The target was a DUF2087 domain-containing protein from Eubacteriales.

Target sequence: MDLKMELKNYLDNMGRLKIYPSKKKYKLLALMFLATKFEKGVIYTEKEVNEIIDNVHTFNDRCLIRRELFNNRFLGRTNDCSKYWLEETQPILRDFKIG

Starting antibody Fv, numbered sequentially along each chain: VH: QVQLPESGPRLVKPSETLSLTCSVSGESLASNELSLTWIRQHPGKGLEWIGNIETTGSTDYSPSLKTRLTISIDTSKNQFYLRLNSATAADTAVYYCARKIHTSSPETDFVIYKIVWGQGTTVTVSS VL: DIVMTQSPLSLPVTPGEPASISCRSSQSLDQLNVGSSVDWYLQKPGQSPQLLIYLIDIRASGVPDRFSGSGSGTYFTLKISRVEAEDVGVYYCMQTRGTLRTFGQGTKVEIK

Backbone model:
């Protein structure tokens, strides 16, 4: 699946997310795309997560994106939010019953 | 409906610390991950951004204020705070807290935003 | 630091007529490594500010469609297609560049 082609109406010409999708399918595709910006096996601070997110979207809502990545199980974190990681098993569209 | 009343002393003496509280109602800071903002407006001048805090504790500060500025949060009290050390007359302003809210609209296929503001509180720094 | 310069600073208007406010940034916002944009705010007399436009051209929730934004590079415009009496107040542009926020000096719109 070419995530950039599926998301072309949501990305700017530099491949950054310019708007956050409201429909479930495209929201999950956007989060899958954003999750590709993180490396498996790396432990991030929240500041480092924020820097990655700030560089891949333009609408100035990193709190929304970070929360959505965690809530949809793309990222894990400690209860005190001091450490973040890319979850070993990444969600796919089938996990959300949309195809 | 989210409300963000600001409170604190209206008069601060030069060199003392300016301290303000923003009380949040209509949503829980302990159960939600969100971002909160301080903005001020000087007499006869425009708006100035002070800084942001997230409920996780992450902050961003205006470079011109950073050395004197602390923004903090107490999620159990549903409040966030502004402290500005070594106040001068240049810190006289109306201080606002603000919260960016997103919605999903049936009219669009993307989320849209609005901002909820407190009513503002005037702080005068004077002998 | 990016400076945002608004023009005009005072704009008397007649209800029913169009109005236009410009904002110029001291640096191009198109060539930045971090996310950057321009927002527009209105502060009506005696009220807190309100967001009108964000991301250059997206209307905030509840903002009437007579308001529109446009621009790129160093030059950005807010247009009101038909001014209403309730549109009086001070309009501010604000640039965003990563975590930095800078307001223009404001444009006072008043009924003539």
């Amino acid at each position: 699946m070419d995530l950039k082609m599926e998301l072309k109406n949501y990305l700017d010409n530099m491949g950054r997310l310019k708007i956050y999708p409201s429909k479930k399918k495209y929201k999950l595709l956007a989060l899958m795309f954003l999750a590709t910006k993180f490396e498996k096996g790396v432990i991030y601070t929240e500041k480092e997560v924020n820097e990655i997110i700030d560089n891949v979207h333009t609408f100035n809502d990193r709190c929304l994106i970070r929360r959505e990545l965690f809530n949809n199980r793309f990222l894990g974190r400690t209860n005190d939010c001091s450490k973040y990681w890319l979850e070993e098993t990444q969600p796919i569209l089938r996990d959300f019953k949309i195809g | 409906q989210v409300q963000l009343p600001e409170s604190g002393p209206r008069l601060v003496k030069p060199s003392e610390t300016l301290s303000l509280t923003c009380s949040v109602s209509g949503e829980s800071l302990a159960s939600n991950e969100l971002s909160l903002t301080w903005i001020r407006q000087h007499p006869g001048k425009g708006l100035e951004w002070i800084g942001n805090i997230e409920t996780t504790g992450s902050t961003d500060y205006s470079p011109s204020l950073k050395t004197r500025l602390t923004i903090s949060i107490d999620t159990s009290k549903n409040q966030f705070y502004l402290r500005l050390n070594s106040a001068t007359a240049a810190d006289t302003a109306v201080y606002y807290c603000a919260r960016k809210i997103h919605t999903s609209s049936p009219e669009t296929d993307f989320v849209i935003y609005k901002i909820v503001w407190g009513q503002g509180t005037t702080v005068t720094v004077s002998s | 630091d990016i400076v945002m310069t608004q023009s005009p600073l005072s704009l008397p208007v007649t209800p029913g007529e169009p109005a236009s406010i410009s904002c110029r940034s001291s640096q191009s916002l198109d060539q930045l490594n971090v996310g950057s944009s321009v927002d527009w705010y209105l502060q009506k007399p005696g009220q807190s500010p309100q967001l009108l436009i964000y991301l250059i051209d997206i209307r905030a929730s509840g903002v009437p469609d007579r308001f529109s934004g446009s621009g790129s590079g160093t030059y950005f415009t807010l247009k009101i297609s038909r001014v209403e009496a309730e549109d009086v107040g001070v309009y501010y542009c604000m640039q965003t560049r990563g975590t930095l926020r800078t307001f223009g000096q404001g444009t006072k719109v008043e009924i003539k």

All structures and binding outcomes described here were predicted by computation, and none was measured.

In the first step, light-chain S37K was expected to bind on par with the starting design, which served as the initial reference. The serine, in CDR-L1, only grazed target T58, whereas the longer lysine packed against it. Lysine formed no salt bridge there, and its modest extra contact apparently counted for little. The change was not retained.

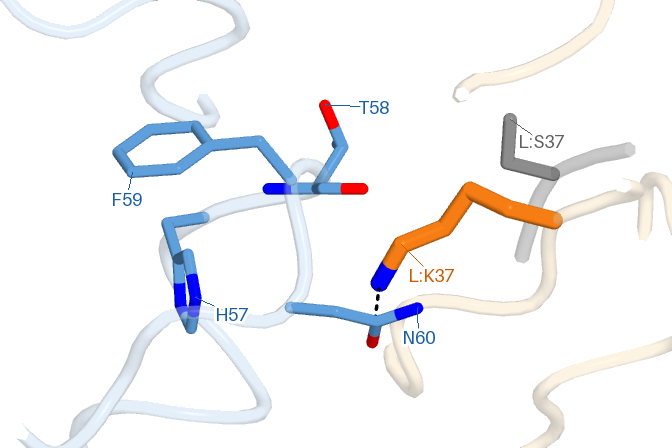
Light-chain S37K near target H57, T58, F59 and N60, with the old side chain in gray, the new one in orange and the target's residues in blue. These views use one predicted model apiece and draw its polar contacts as dashes; only those that persist from model to model count as bonds in the text.

When heavy-chain F110V was introduced into the reference, predicted binding was weakened. F110, in CDR-H3, had packed against target I19 and made a backbone hydrogen bond to target S22. The valine variant could not be placed on the target with confidence, so its contacts were unknown. Valine is hydrophobic too, but it is shorter and may have been unable to cover I19 as the aromatic ring did. Phenylalanine was kept.

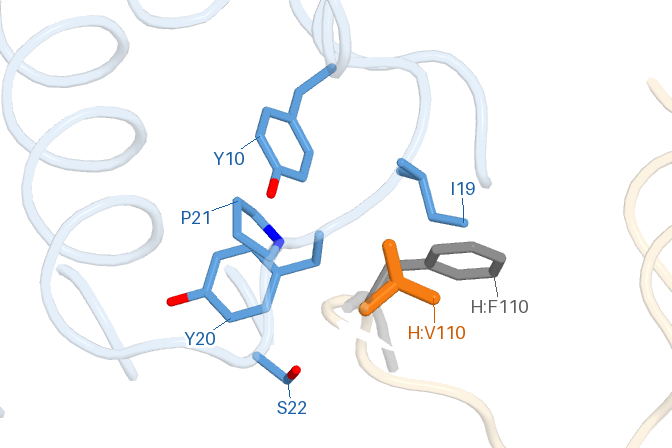
Heavy-chain F110V with target Y10, I19, Y20, P21 and S22.

Heavy-chain D109W, compared with the reference, was predicted to reduce affinity greatly. This neighbouring CDR-H3 aspartate hydrogen-bonded to target Y10, and its main chain bonded to target S22, including a backbone-to-backbone pairing. No reliable binding mode emerged for the variant. Tryptophan lacks the hydrogen-bond-accepting carboxylate, and its large, rigid ring may have been hard to accommodate where the loop ran so close to the target. The change was discarded.

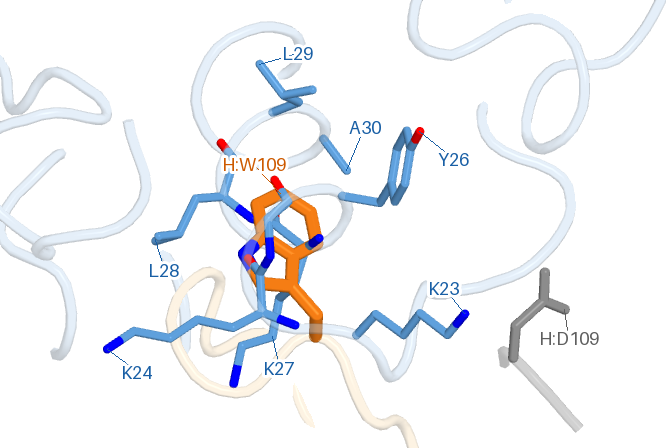
Heavy-chain D109W, laid onto the reference pose, with target residues K23 to A30.

The next step, light-chain S37P, gave a binder that was likely looser than the reference. The model left the variant's position on the target uncertain, and the serine's faint contact with target T58 seemed too little to account for the decline. Since lysine had been tolerated, the cause may have lain in the backbone: proline removes an amide hydrogen and restricts the shape that CDR-L1 can adopt. Serine remained.

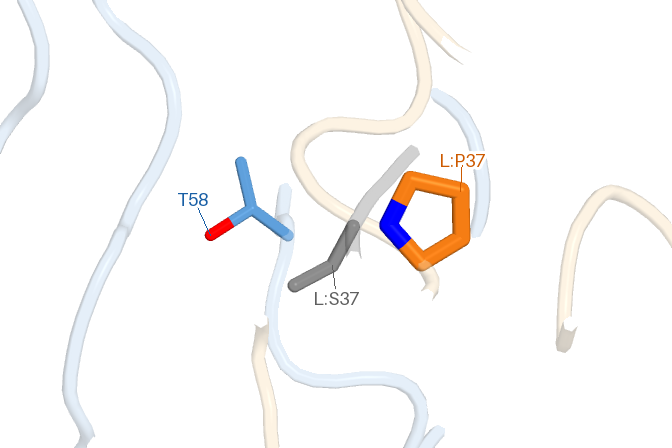
Light-chain S37P beside target T58.

For the heavy-chain D109Y variant, binding was expected to be about equal to that of the reference. Tyrosine gave up the hydrogen bond to target Y10 but packed against target N9, Y10 and I19, and the backbone bonds to target S22 survived.

The rest of the interface shifted as well. Heavy-chain K100 gained a salt bridge and heavy-chain H102 a hydrogen bond, both with target D61, while light-chain T96 added a backbone hydrogen bond to target N60. The salt bridge between heavy-chain E54 and target R62 disappeared, as did the bond from heavy-chain K100 to the backbone of target F59 and a close approach of like charges between heavy-chain E33 and target E46. Gains and losses appeared to cancel, and the reference stood.

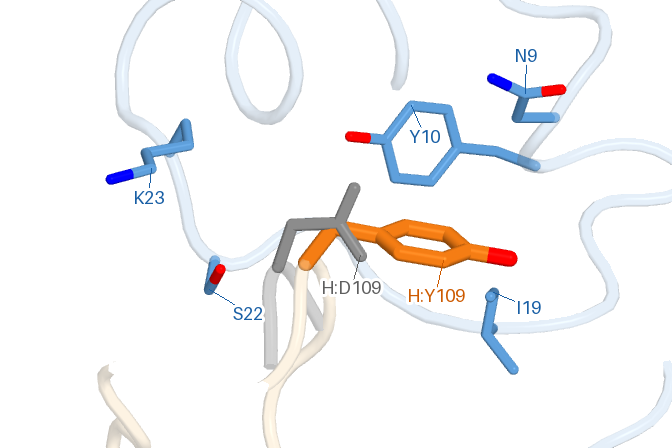
Heavy-chain D109Y with target N9, Y10, I19, S22 and K23.

With heavy-chain L34F introduced, modelled binding to the target was severely weakened. The CDR-H1 leucine made only marginal contact with target C63 and R67, and the variant had no dependable docked structure. Those contacts did not explain so large an effect. One possibility was that the ring disturbed the loop carrying heavy-chain E33, which formed salt bridges with target R66 and R77. Leucine was retained.

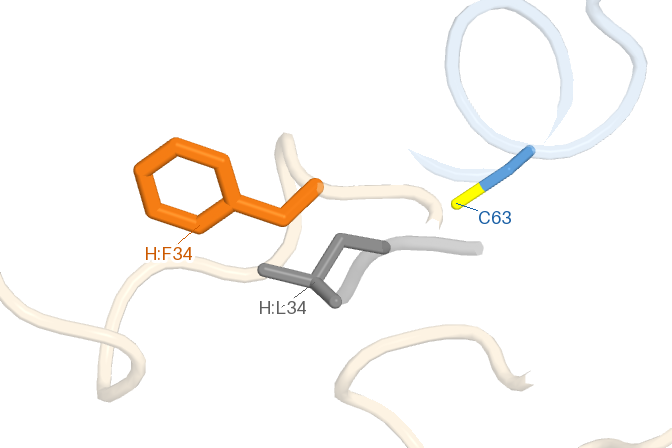
Heavy-chain L34F near target C63.

Relative to the reference, heavy-chain Y113S was predicted to lower affinity sharply. This CDR-H3 tyrosine had both packed against target F59 and D61 and hydrogen-bonded to D61. With serine, the complex could not be modelled confidently. Serine has a hydroxyl, but neither the ring for packing nor the length to hold that hydroxyl in the same place, so it probably failed in both roles. The change was rejected.

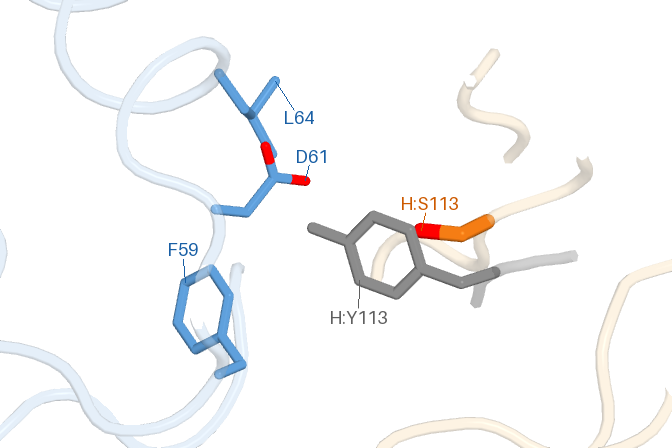
Heavy-chain Y113S with target F59, D61 and L64.

Heavy-chain H102I yielded a binder likely to be tighter than the reference. Both the old and the new CDR-H3 residue packed against target L64, which suggested that the gain came from the character of the contact. Histidine carries polar nitrogens that are costly to bury without partners, while isoleucine offers a leucine an entirely nonpolar surface. Elsewhere, heavy-chain E33 no longer lay close to the like charge of target E46, and heavy-chain K100 lost its packing on target D61 and its bond to the backbone of target F59. The variant became the new reference.

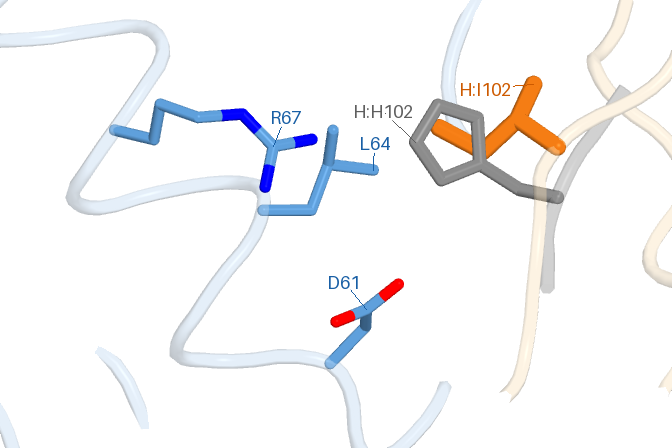
Heavy-chain H102I with target D61, L64 and R67.

For heavy-chain D109L, made on this new background, the expectation was much weaker binding than the reference. The aspartate now packed against target Y10 in addition to hydrogen-bonding with it, and its backbone still paired with target S22. Leucine left the binding mode unresolved. It resembles aspartate in shape but has no polar atoms in its side chain, so a similar outline was apparently not enough. D109 stayed in place.

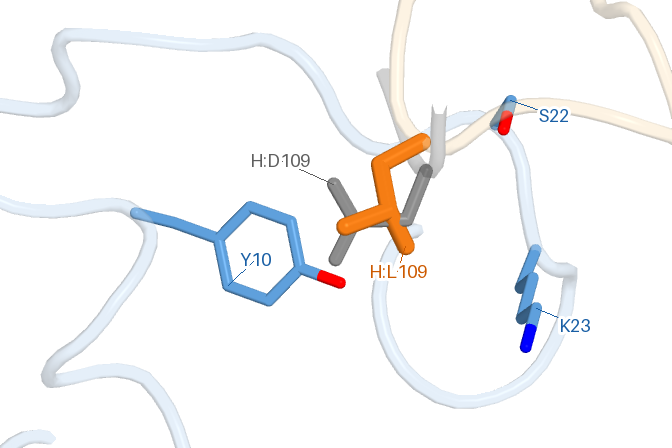
Heavy-chain D109L with target Y10, S22 and K23.

When heavy-chain D109Y was introduced again, this time alongside I102, predicted binding fell far below that of the reference. No trustworthy pose replaced the aspartate's contacts with target Y10 and S22. The same change had been roughly neutral before, and the backgrounds differed only at heavy-chain position 102. The earlier tyrosine variant had gained a hydrogen bond from H102 to target D61, which an isoleucine side chain cannot make, so tyrosine may have depended on that compensation. It was not carried forward.

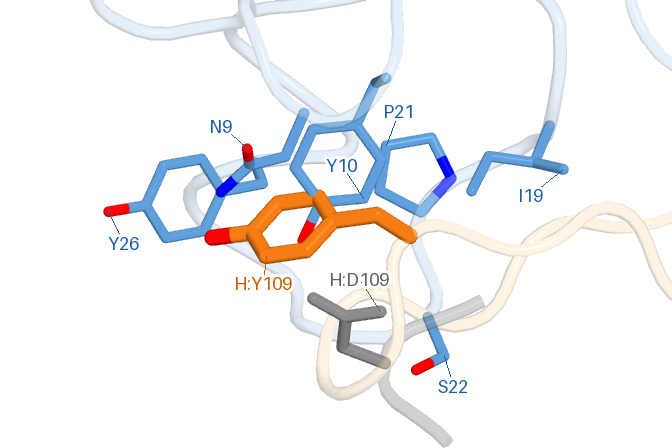
Heavy-chain D109Y, laid onto the reference pose, with target N9, Y10, I19, P21, S22 and Y26.

Heavy-chain E54Y was predicted to cause a large loss of affinity against the reference. The glutamate, in CDR-H2, formed a salt bridge with target R66, although it also sat near the negative charge of target E46. The variant could not be positioned reliably. A neutral tyrosine would have relieved that repulsion, but losing the salt bridge and adding a bulky ring presumably cost much more. Glutamate was kept.

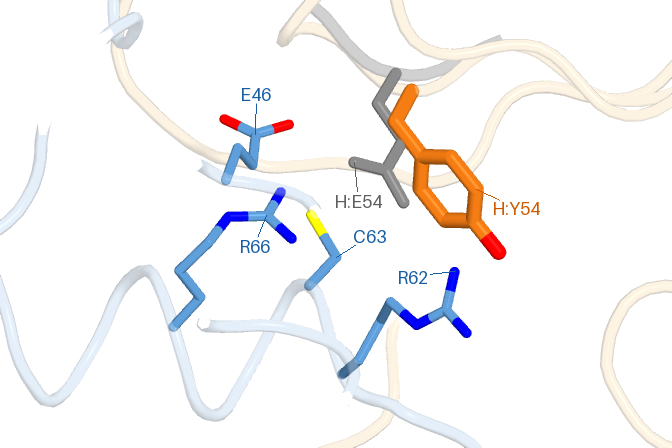
Heavy-chain E54Y, laid onto the reference pose, with target E46, R62, C63 and R66.

Heavy-chain D109K produced a binder that was probably far looser than the reference. Again the contacts with target Y10 and S22 gave way to an uncertain model. Lysine reversed the charge beside a lysine-rich stretch of the target beginning at K23, so repulsion may have contributed. Neutral replacements had also fared badly, however, and the broader inference was that aspartate's compact, hydrogen-bonding side chain was hard to replace. The reference was unchanged.

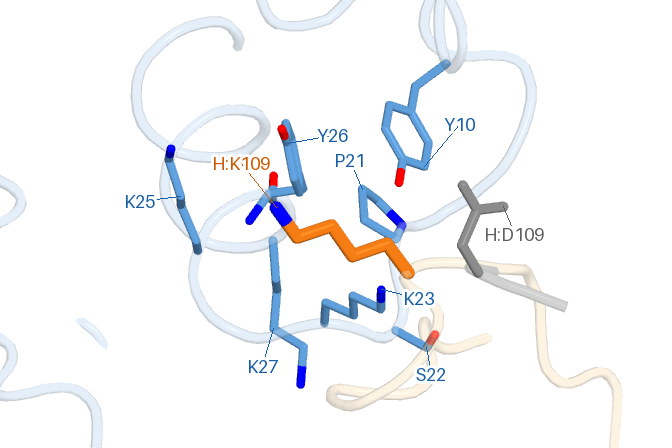
Heavy-chain D109K, laid onto the reference pose, with target Y10, S22, K23, K25 and K27.

For the light-chain G35P variant, binding was expected to be stronger than that of the reference. The CDR-L1 glycine had made a backbone hydrogen bond to target N60. Proline lost this bond but packed against target D54, N55, H57 and T58, and heavy-chain Y113 regained its packing on target F59. The ring supplied contact surface that glycine lacks and may also have steadied a flexible loop. Its contrast with light-chain S37P showed how much the effect of proline depended on position. G35P joined H102I in the reference.

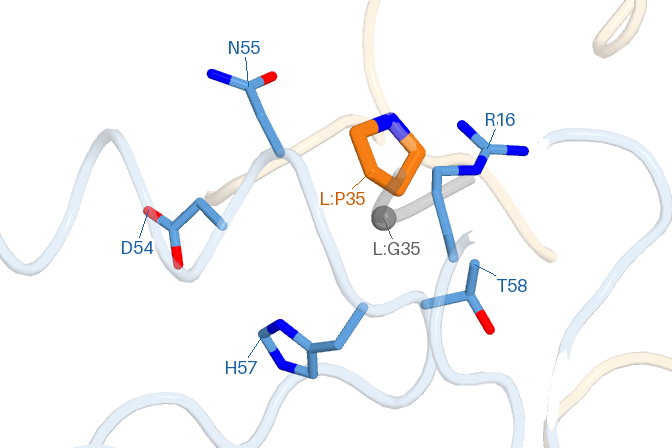
Light-chain G35P, with the old binder laid onto the new pose, beside target R16, D54, N55, H57 and T58.

Once light-chain L55N was introduced, predicted binding was greatly improved over the reference. The CDR-L2 leucine had simply packed against target F59. Asparagine instead hydrogen-bonded to the backbone of target K18 and to target T58, and also packed against T58. Its amide can both donate and accept hydrogen bonds, and probably satisfied polar groups that leucine could not. This evidently outweighed the loss of the F59 contact and of packing between heavy-chain V111 and target S22. The change was adopted.

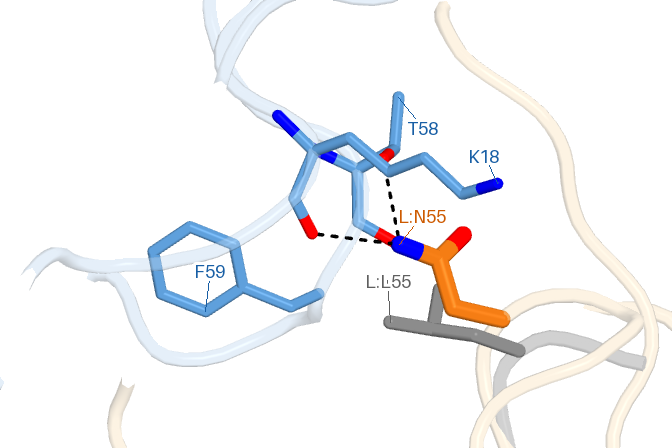
Light-chain L55N with target K18, T58 and F59.

Heavy-chain L34W, set against this reference, was predicted to reduce affinity. Tryptophan, like the leucine it replaced, only brushed target C63, so the contacts offered no explanation. Both aromatic residues tried here were unfavourable, perhaps through effects on CDR-H1 itself. Size alone did not order the results, since the larger tryptophan was penalised less than phenylalanine, albeit on a different background. Leucine was again retained.

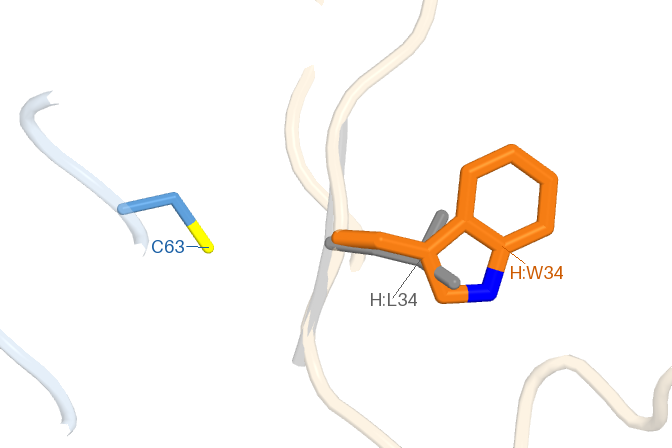
Heavy-chain L34W near target C63.

The best design therefore combined heavy-chain H102I with light-chain G35P/L55N. It was predicted to bind far better than the starting design, and its interface was modelled with confidence.

Final sequence: VH: QVQLPESGPRLVKPSETLSLTCSVSGESLASNELSLTWIRQHPGKGLEWIGNIETTGSTDYSPSLKTRLTISIDTSKNQFYLRLNSATAADTAVYYCARKIITSSPETDFVIYKIVWGQGTTVTVSS VL: DIVMTQSPLSLPVTPGEPASISCRSSQSLDQLNVPSSVDWYLQKPGQSPQLLIYNIDIRASGVPDRFSGSGSGTYFTLKISRVEAEDVGVYYCMQTRGTLRTFGQGTKVEIK

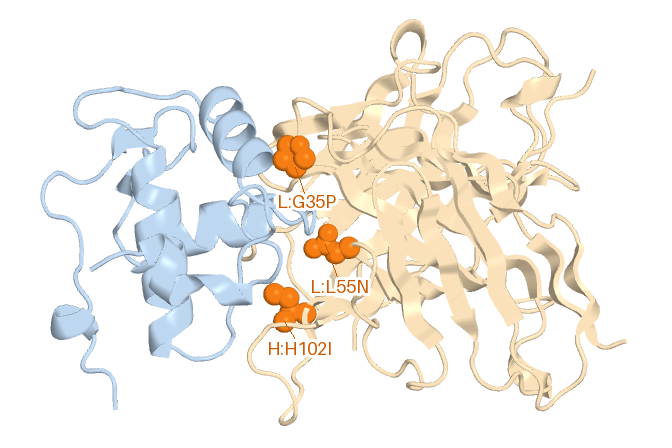
The final complex, with the target in pale blue, the binder in pale orange and the side chains that differ from the start as orange spheres.

Taken together, the predictions favoured a binder whose CDR-H3 paired its backbone with target Y20 and S22, through heavy-chain V111 and D109. Around that pairing, they preferred heavy-chain aspartate at 109 for target Y10, phenylalanine at 110 for target I19, tyrosine at 113 for target F59 and D61, and nonpolar isoleucine at 102 for target L64. Target R62, R66 and R77 were met by the acidic heavy-chain residues E33, E54 and D60, although only E54 was tested. In the light chain, the models favoured proline at 35, finally packed against target R16, D54 and N55, and a small polar amide at 55 for target T58 and the backbone of K18.

The predictions argued against shrinking heavy-chain F110 or Y113, replacing heavy-chain D109 or E54, and placing aromatic residues at heavy-chain 34 or proline at light-chain 37. They also cautioned against assuming that a change tolerated in one design would remain so in the next.